Interviewer: The target is a cupin domain-containing protein from Brucella: MTDMELQIGGVIEAPGFRGTVLGCLEAGAVVIEAEINGEIEAHVSHNTEVAVLLSGCMRVVMQGEERLFRVGEFVIIPKGVEHAVVAEIPSRLLLIGAMD

The starting design is a 77-residue minibinder: GSIFFTAKELKEAGEEALELLYEAAEVVAKRKNKEALRILMIIYNAMRKEILKRKISKRGKELLDEIYKVFEENLKQ

Here is the predicted structure of the unmutated complex.
């Protein structure tokens, strides 16, 4: 994500990604309902992220591995780790930023 | 822009996060993924602490109870 200001109810859009901020837990920690369609290009997260797949199916490319995630599975993306995401079909996630 | 909203939506939009957490907890519980449930429980406790600092709606209180039941029923072991 770029230098956008995140607020509850705000929408974050980028190629392949649309997220709605539903909660703010503490400075830098947000709860996002995310929709992924197509591909999110490789990028680095400024905070540790946790994603739980609610519907759909996606592949995550991270740390030299590519792994398929199905509904009810989760991924932890550590701060500073480059990753890309490919949604096999339109997918919804619970996305939590900043665990550290 | 669409990214910027006022803080006046915080209490209700914060409780909307409980709806999403409940959905996630149920989905993960169906998959019997205890590791993910424990992570969600940590998030739940942080959200609950923050939400209870202010007046909570009847729906919000119900969601807190229902989500806790999902953790309790699935993390007994």
């Amino acid at each position: 994500m770029t230098d956008m200001e995140l607020q509850i109810g705000g929408v974050i859009e980028a190629p392949g990604f649309r997220g709605t901020v539903l909660g703010c837990l503490e400075a830098g920690a947000v709860v996002i309902e995310a929709e992924i369609n197509g591909e999110i290009e490789a990028h680095v997260s400024h905070n540790t992220e946790v994603a739980v797949l609610l519907s759909g199916c996606m592949r995550v490319v991270m740390q030299g591995e590519e792994r398929l995630f199905r509904v009810g599975e989760f991924v932890i993306i550590p701060k500073g780790v480059e990753h890309a995401v490919v949604a096999e079909i339109p997918s919804r996630l619970l996305l939590i930023g900043a665990m550290d | 822009g669409s990214i910027f909203f006022t803080a006046k939506e915080l209490k209700e939009a914060g409780e909307e996060a409980l709806e999403l957490l409940y959905e996630a907890a149920e989905v993960v519980a169906k998959r019997k993924n205890k590791e993910a449930l424990r992570i969600l429980m940590i998030i739940y406790n942080a959200m609950r602490k923050e939400i209870l600092k202010r007046k909570i709606s009847k729906r919000g209180k119900e969601l807190l109870d229902e989500i806790y039941k999902v953790f309790e029923e699935n993390l007994k072991q």

Where do they meet?

Designer: On a largely hydrophobic face of the target's strands. The binder's helix 1 lies across target L22, L54 and L94, while helix 2 covers target F74, I96 and L25. All structures and binding changes here are computed, and none is confirmed by measurement.

Interviewer: Binder V27, in helix 1, rests on target V71. Is the V27→L mutant predicted to bind worse?

Designer: Yes, worse. The binder adopts a different pose, with L27 against target G23. The longer side chain may not fit the original spot. The start remains the running best.

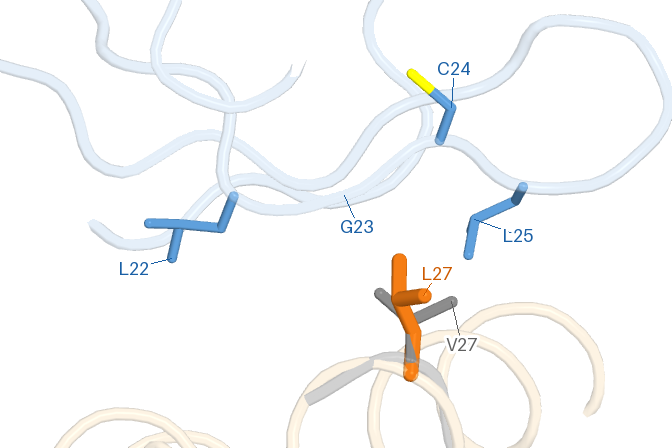
V27→L near target L22 to L25, with the old binder overlaid on the new pose; old side chains are gray, new ones orange and target residues blue. Each close-up shows one of several predicted models, with close polar atoms joined by dashes; the discussion ignores those that don't recur across predictions.

Interviewer: Binder A17 contacts target L22 and V31. Characterise the predicted effect of A17→Y.

Designer: Strongly unfavourable, and no reliable pose emerges. A ring probably cannot fit where a methyl group sat, so alanine stays.

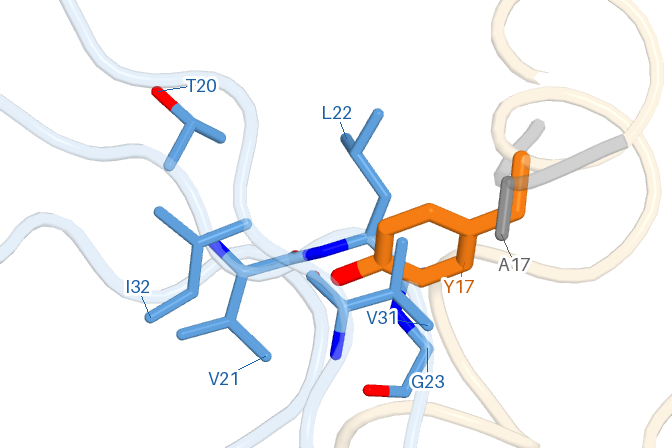
A17→Y on the earlier pose, near target L22 and V31.

Interviewer: Binder E16 only grazes target L22. Does E16→R raise, lower or preserve predicted binding?

Designer: It raises it greatly, making this the running best. The pose shifts, and R16 lies against target L22 and forms a salt bridge with target E33. That pairing probably outweighs having the target's positive R92 nearby. Binder A24 also moves from target L94 to V52.

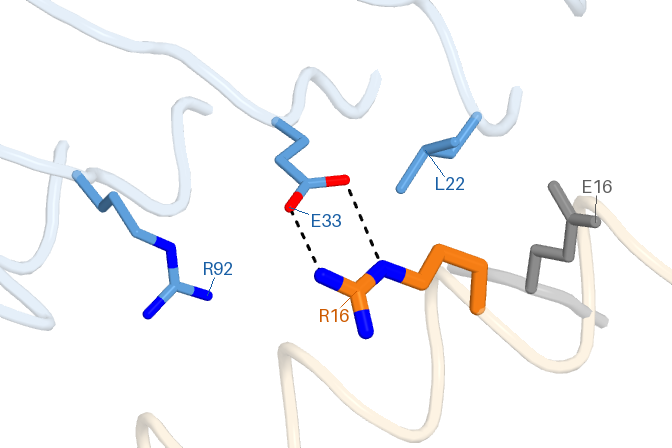
E16→R with target L22, E33 and R92.

Interviewer: Binder E23 touches target L54 and pairs with R92, and binder A24 meets target V52. Binder R31 lies along target G72 and E73, hydrogen-bonding to V71's backbone near the like-charged R70. E23→Y/A24→V/R31→F would impair predicted recognition. True?

Designer: True, severely, with no dependable pose, so it is dropped. Lost polar bonds or added bulk could be responsible, but no single replacement can be blamed.

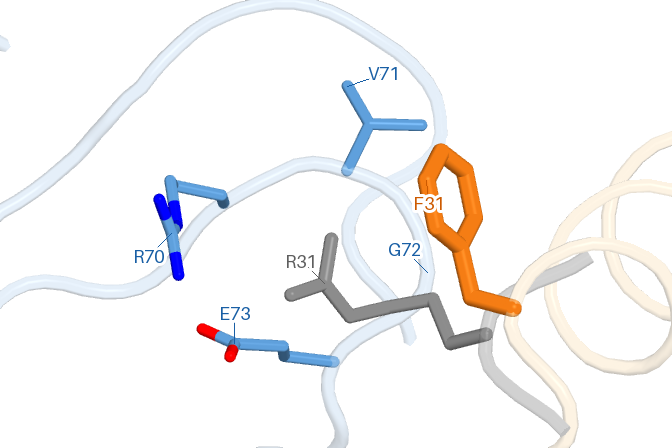
R31→F on the earlier pose, beside target R70 to E73.

Interviewer: Binder E35, in helix 2, now has no stable target contact. Should we expect E35→R to bind worse?

Designer: No, about equally. Arginine finds no lasting partner either, which may be why reversing the charge matters little. Binder E50 loses its hydrogen bond to target E26's backbone, and the running best is unchanged.

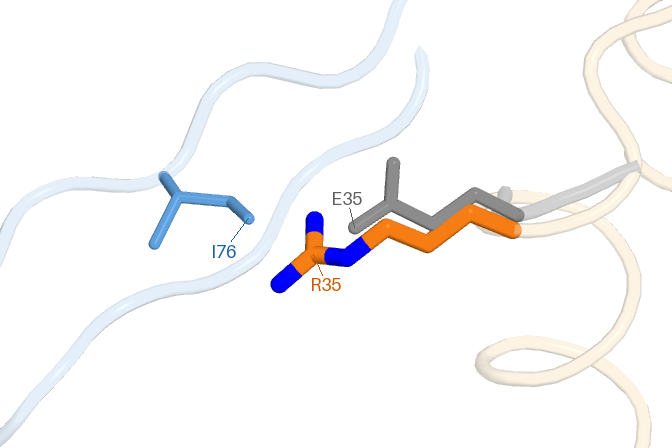
E35→R near target I76.

Interviewer: In the shifted pose, binder V27 touches target V71 and G72. How does V27→L fare in the predictions here?

Designer: Very unfavourably, with no credible pose. Valine stays, apparently suiting the limited room against this stretch of target backbone.

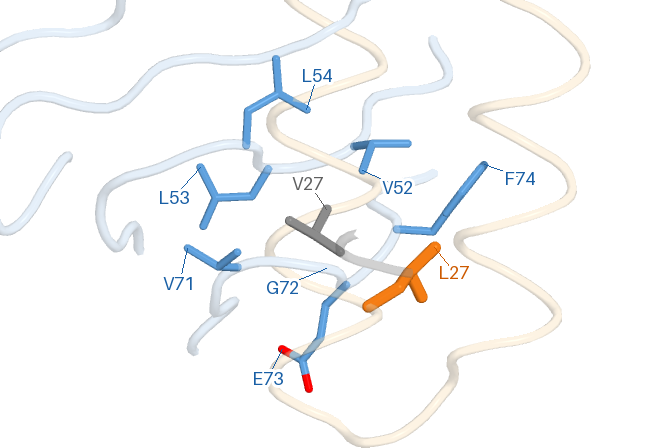
V27→L on the earlier pose, near target V71 and G72.

Interviewer: Binder R16 lies on target L22 and pairs with E33. Is R16→T predicted to raise, lower or preserve binding?

Designer: Lower it sharply, leaving the pose uncertain. Threonine is short and neutral, so it presumably loses both the packing and the salt bridge. Arginine is kept.

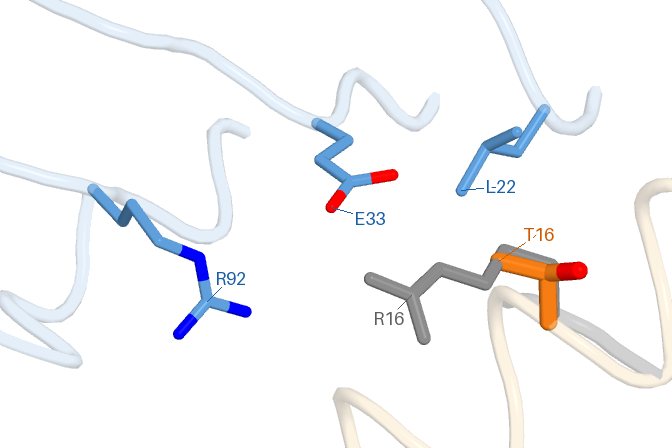
R16→T on the earlier pose, with target L22, E33 and R92.

Interviewer: In helix 2, binder L40 touches target F74, and binder A46 and E50 touch target L25. E50 also bonds to target E26's backbone despite their like charges. Would L40→A/A46→G/E50→Q impair modelled recognition?

Designer: Yes, badly, and no trustworthy pose remains. Smaller side chains may strip away packing, and glycine may loosen the helix, but the effects cannot be separated. None is kept.

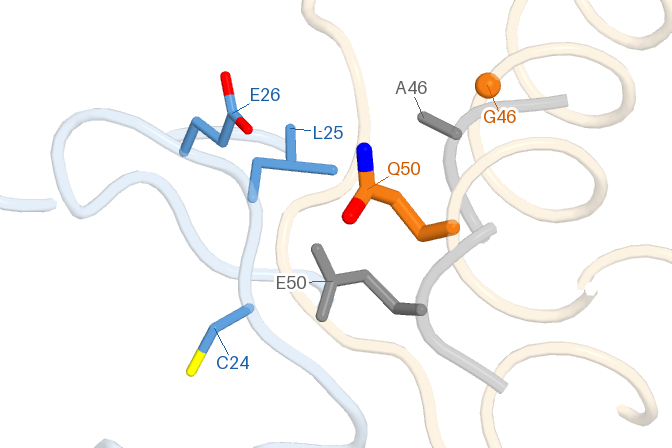
E50→Q and A46→G near target C24, L25 and E26.

Interviewer: Take binder A46 alone, against target L25. Is A46→V predicted to bind worse?

Designer: Yes, much worse, so alanine stays. V46 still touches L25, but binder L10 loses target I8 and binder A13 loses target L22. The branched side chain may nudge the binder enough to loosen helix 1.

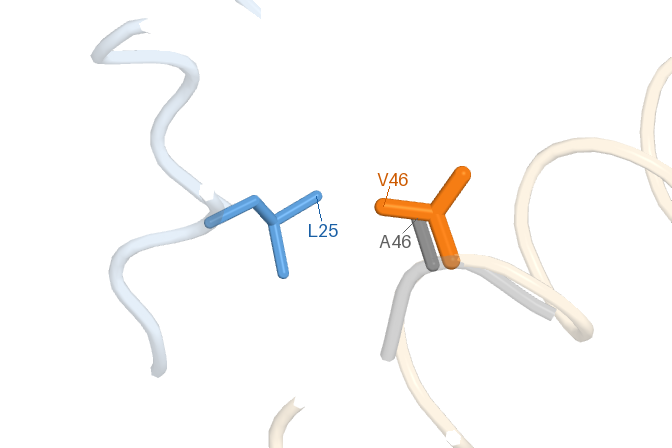
A46→V beside target L25.

Interviewer: Binder S2, in the opening loop, brushes target Q7. Characterise the computed effect of S2→T.

Designer: Unfavourable, and it is discarded. T2 has no lasting contact, and binder E50 slips off target L25. The contacts don't really explain this loss.

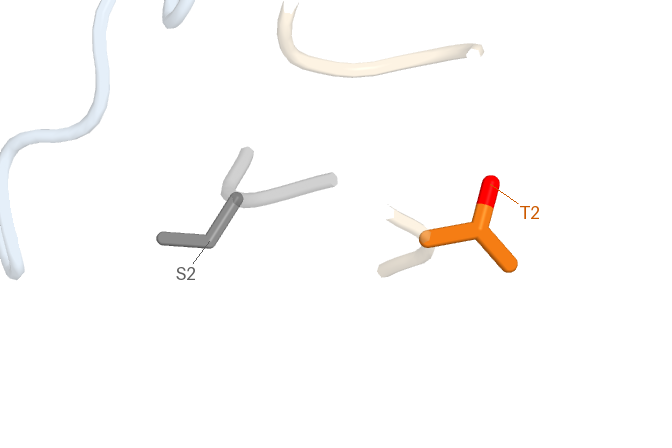
S2→T, with the old binder overlaid on the new pose and no target residue close enough to draw.

Interviewer: Besides S2 near target Q7, the binder has F5 on target I8 and G9, and R31 along target V71 to E73. Does S2→K/F5→W/R31→H raise, lower or preserve predicted binding?

Designer: It lowers it, so the running best stands. K2 finds no stable partner, W5 keeps the same neighbours, and H31 touches only V71, without the hydrogen bond. That loss may matter, despite new contacts elsewhere, but it is not isolated.

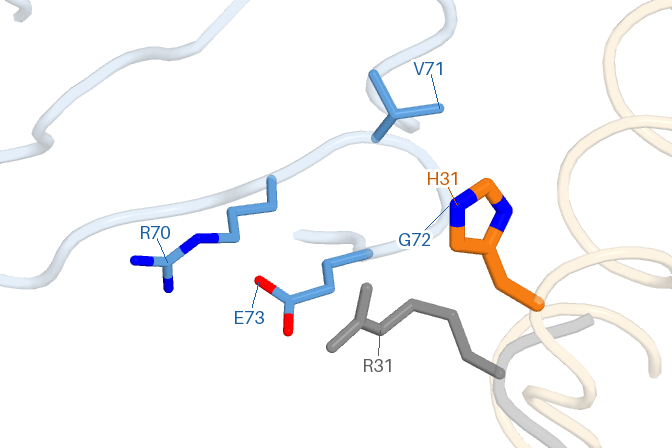
R31→H beside target R70 to E73.

Interviewer: Binder L21 skims target L94, binder V28 meets target V52, G72 and F74, and binder R31 has its bond to target V71. L21→M/V28→I/R31→V would impair predicted recognition. True?

Designer: True, greatly, and all are dropped. M21 makes no stable contact, I28 loses G72, and V31 touches only G72. Every mutant replacing R31 has fared worse, which suggests its reach and hydrogen bond help, though each carried other replacements.

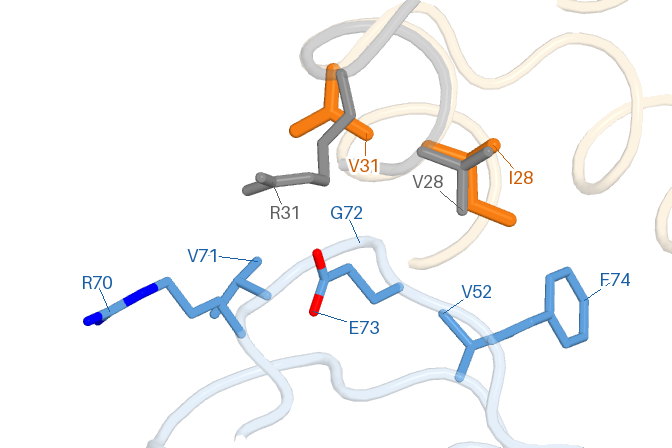
R31→V and V28→I near target V52 and R70 to F74.

Interviewer: Binder F4 now has no stable contact, binder A13 touches target L22, and binder G14 barely reaches it. Is F4→Y/A13→F/G14→E expected to bind worse?

Designer: No, better, and all three enter the running best. F13 spans target I8, G9 and L22, while Y4 and E14 add no contacts. Binder F5 loses target I8, and binder E50 its backbone bond. The new ring covering a hydrophobic patch is a plausible cause, though it is not tested alone.

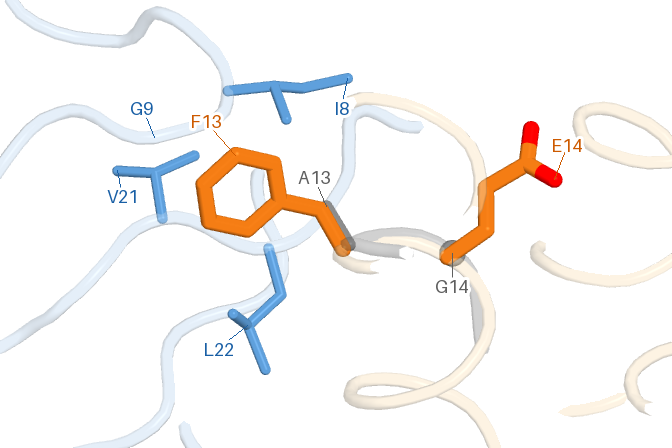
A13→F and G14→E with target I8, G9, V21 and L22.

Interviewer: Binder R16 pairs with target E33, binder A24 meets target V52, and binder M47 touches target L25 and V31. What effect is predicted for R16→K/A24→Y/M47→Y?

Designer: A strongly unfavourable one, with no reliable pose, so nothing carries forward. Two tyrosines may overcrowd the interface, although the lysine could contribute too.

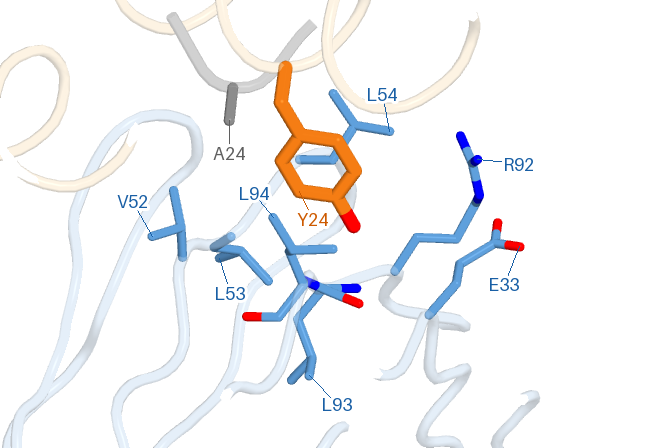
A24→Y near target V52, L54 and L94.

Interviewer: Binder V27 still sits on target V71 and G72. In this running best, does V27→L raise, lower or preserve predicted binding?

Designer: It lowers it steeply, again without a convincing pose. The replacements elsewhere seem to have made no room for leucine, and valine remains.

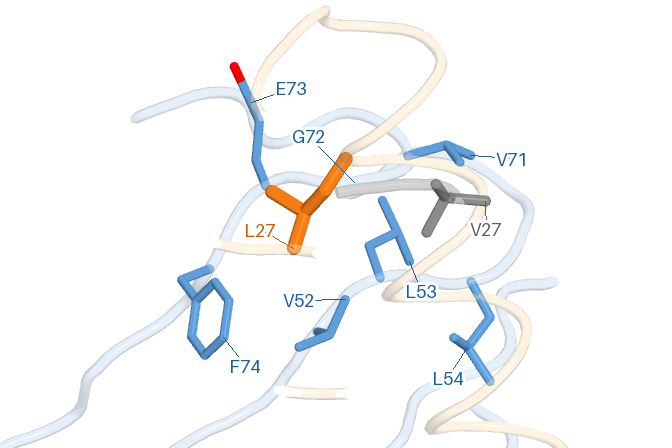
V27→L on the earlier pose, near target V71, G72 and F74.

Interviewer: Binder F13 covers target I8, G9 and L22. Binder E14 grazes L22, and binder R16 lies on it while pairing with target E33. Would F13→A/E14→Y/R16→K impair modelled recognition?

Designer: Yes, so it is set aside. A13 touches only L22. Y14 gains target G23 and a hydrogen bond to target C24's backbone, and K16 keeps both the packing and the salt bridge. Losing the ring at 13 is a likely cost, though not an isolated one.

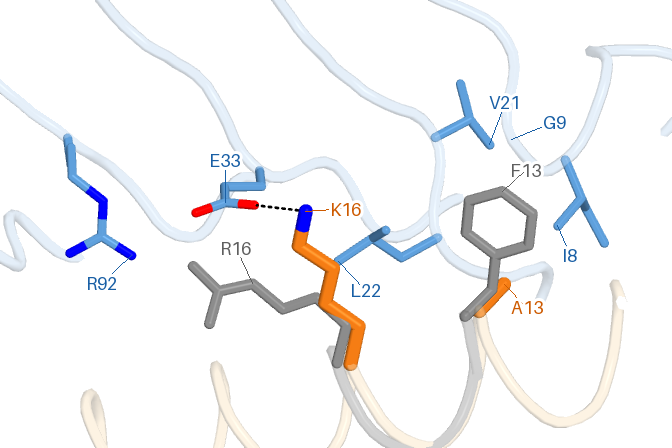
F13→A and R16→K with target I8, G9, L22 and E33.

Interviewer: Binder F71, in helix 3, has no stable target contact. Is F71→I predicted to bind worse?

Designer: No, better, and it joins the running best. I71 makes no lasting contact either, but binder L21 now packs against target L94. Binder I43 gains target F74, while binder V28 loses it. The effect is probably indirect, perhaps through how the helices settle together.

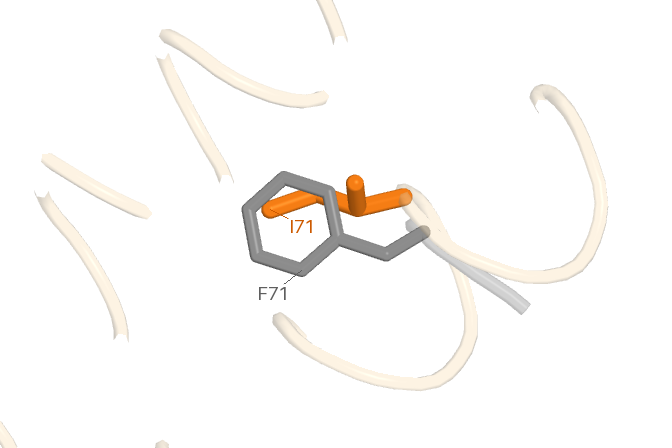
F71→I, with no target residue close enough to draw.

Interviewer: Binder T6 has no stable contact, binder V27 meets target V71 and G72, and binder I43 touches target F74 and I96. Characterise the predicted effect of T6→S/V27→L/I43→A.

Designer: Strongly unfavourable, with no dependable pose, and it is dropped. Leucine at 27 has been harmful alone, so this says little about the other two, though alanine at 43 could leave a hydrophobic gap.

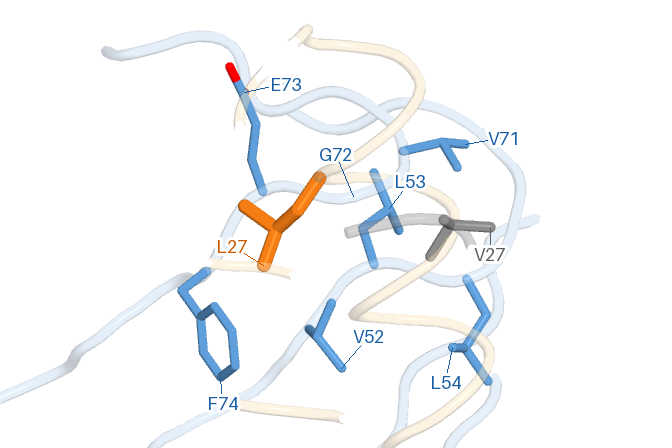
V27→L on the earlier pose, beside target V71 to F74.

Interviewer: Which design comes out best overall?

Designer: The one carrying F4→Y/A13→F/G14→E/E16→R/F71→I. It has a confidently modelled interface and is predicted to bind far better than the start: GSIYFTAKELKEFEERALELLYEAAEVVAKRKNKEALRILMIIYNAMRKEILKRKISKRGKELLDEIYKVIEENLKQ

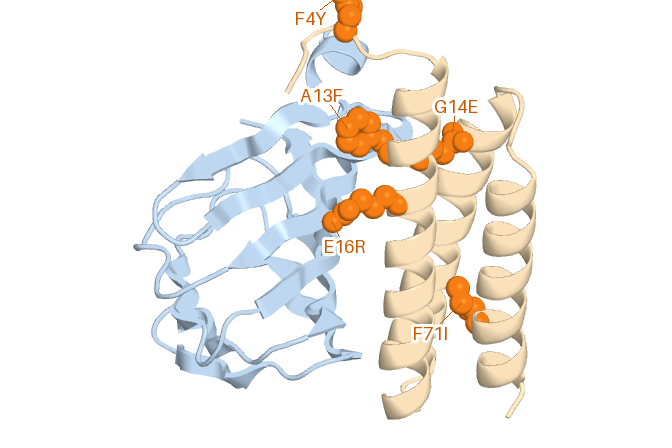
The final complex, with the target pale blue, the binder pale orange and side chains that differ from the start as orange spheres.

Interviewer: What does this target want from a binder?

Designer: The predictions favour a close hydrophobic fit supported by well-placed charges. The clearest preference is for a long, positive side chain at binder 16, lying over target L22 and pairing with E33. They also favour keeping binder E23 opposite target R92 and binder R31 against target V71's backbone, though neither is tested alone.

An aromatic ring at binder 13 appears to suit target I8, G9 and L22. Binder L20 and L21 cover target L94; binder A36, I39, L40 and I43 surround target F74; and binder M47 meets target L25 and V31. The favoured design keeps all of these hydrophobic, and has isoleucine at 71, away from the interface.

Where the fit looks tight, the predictions favour small residues: alanine at binder 17 and 46, valine at 27 and, less certainly, alanine at 24. Avoid adding bulk there, and avoid a short, neutral residue at 16.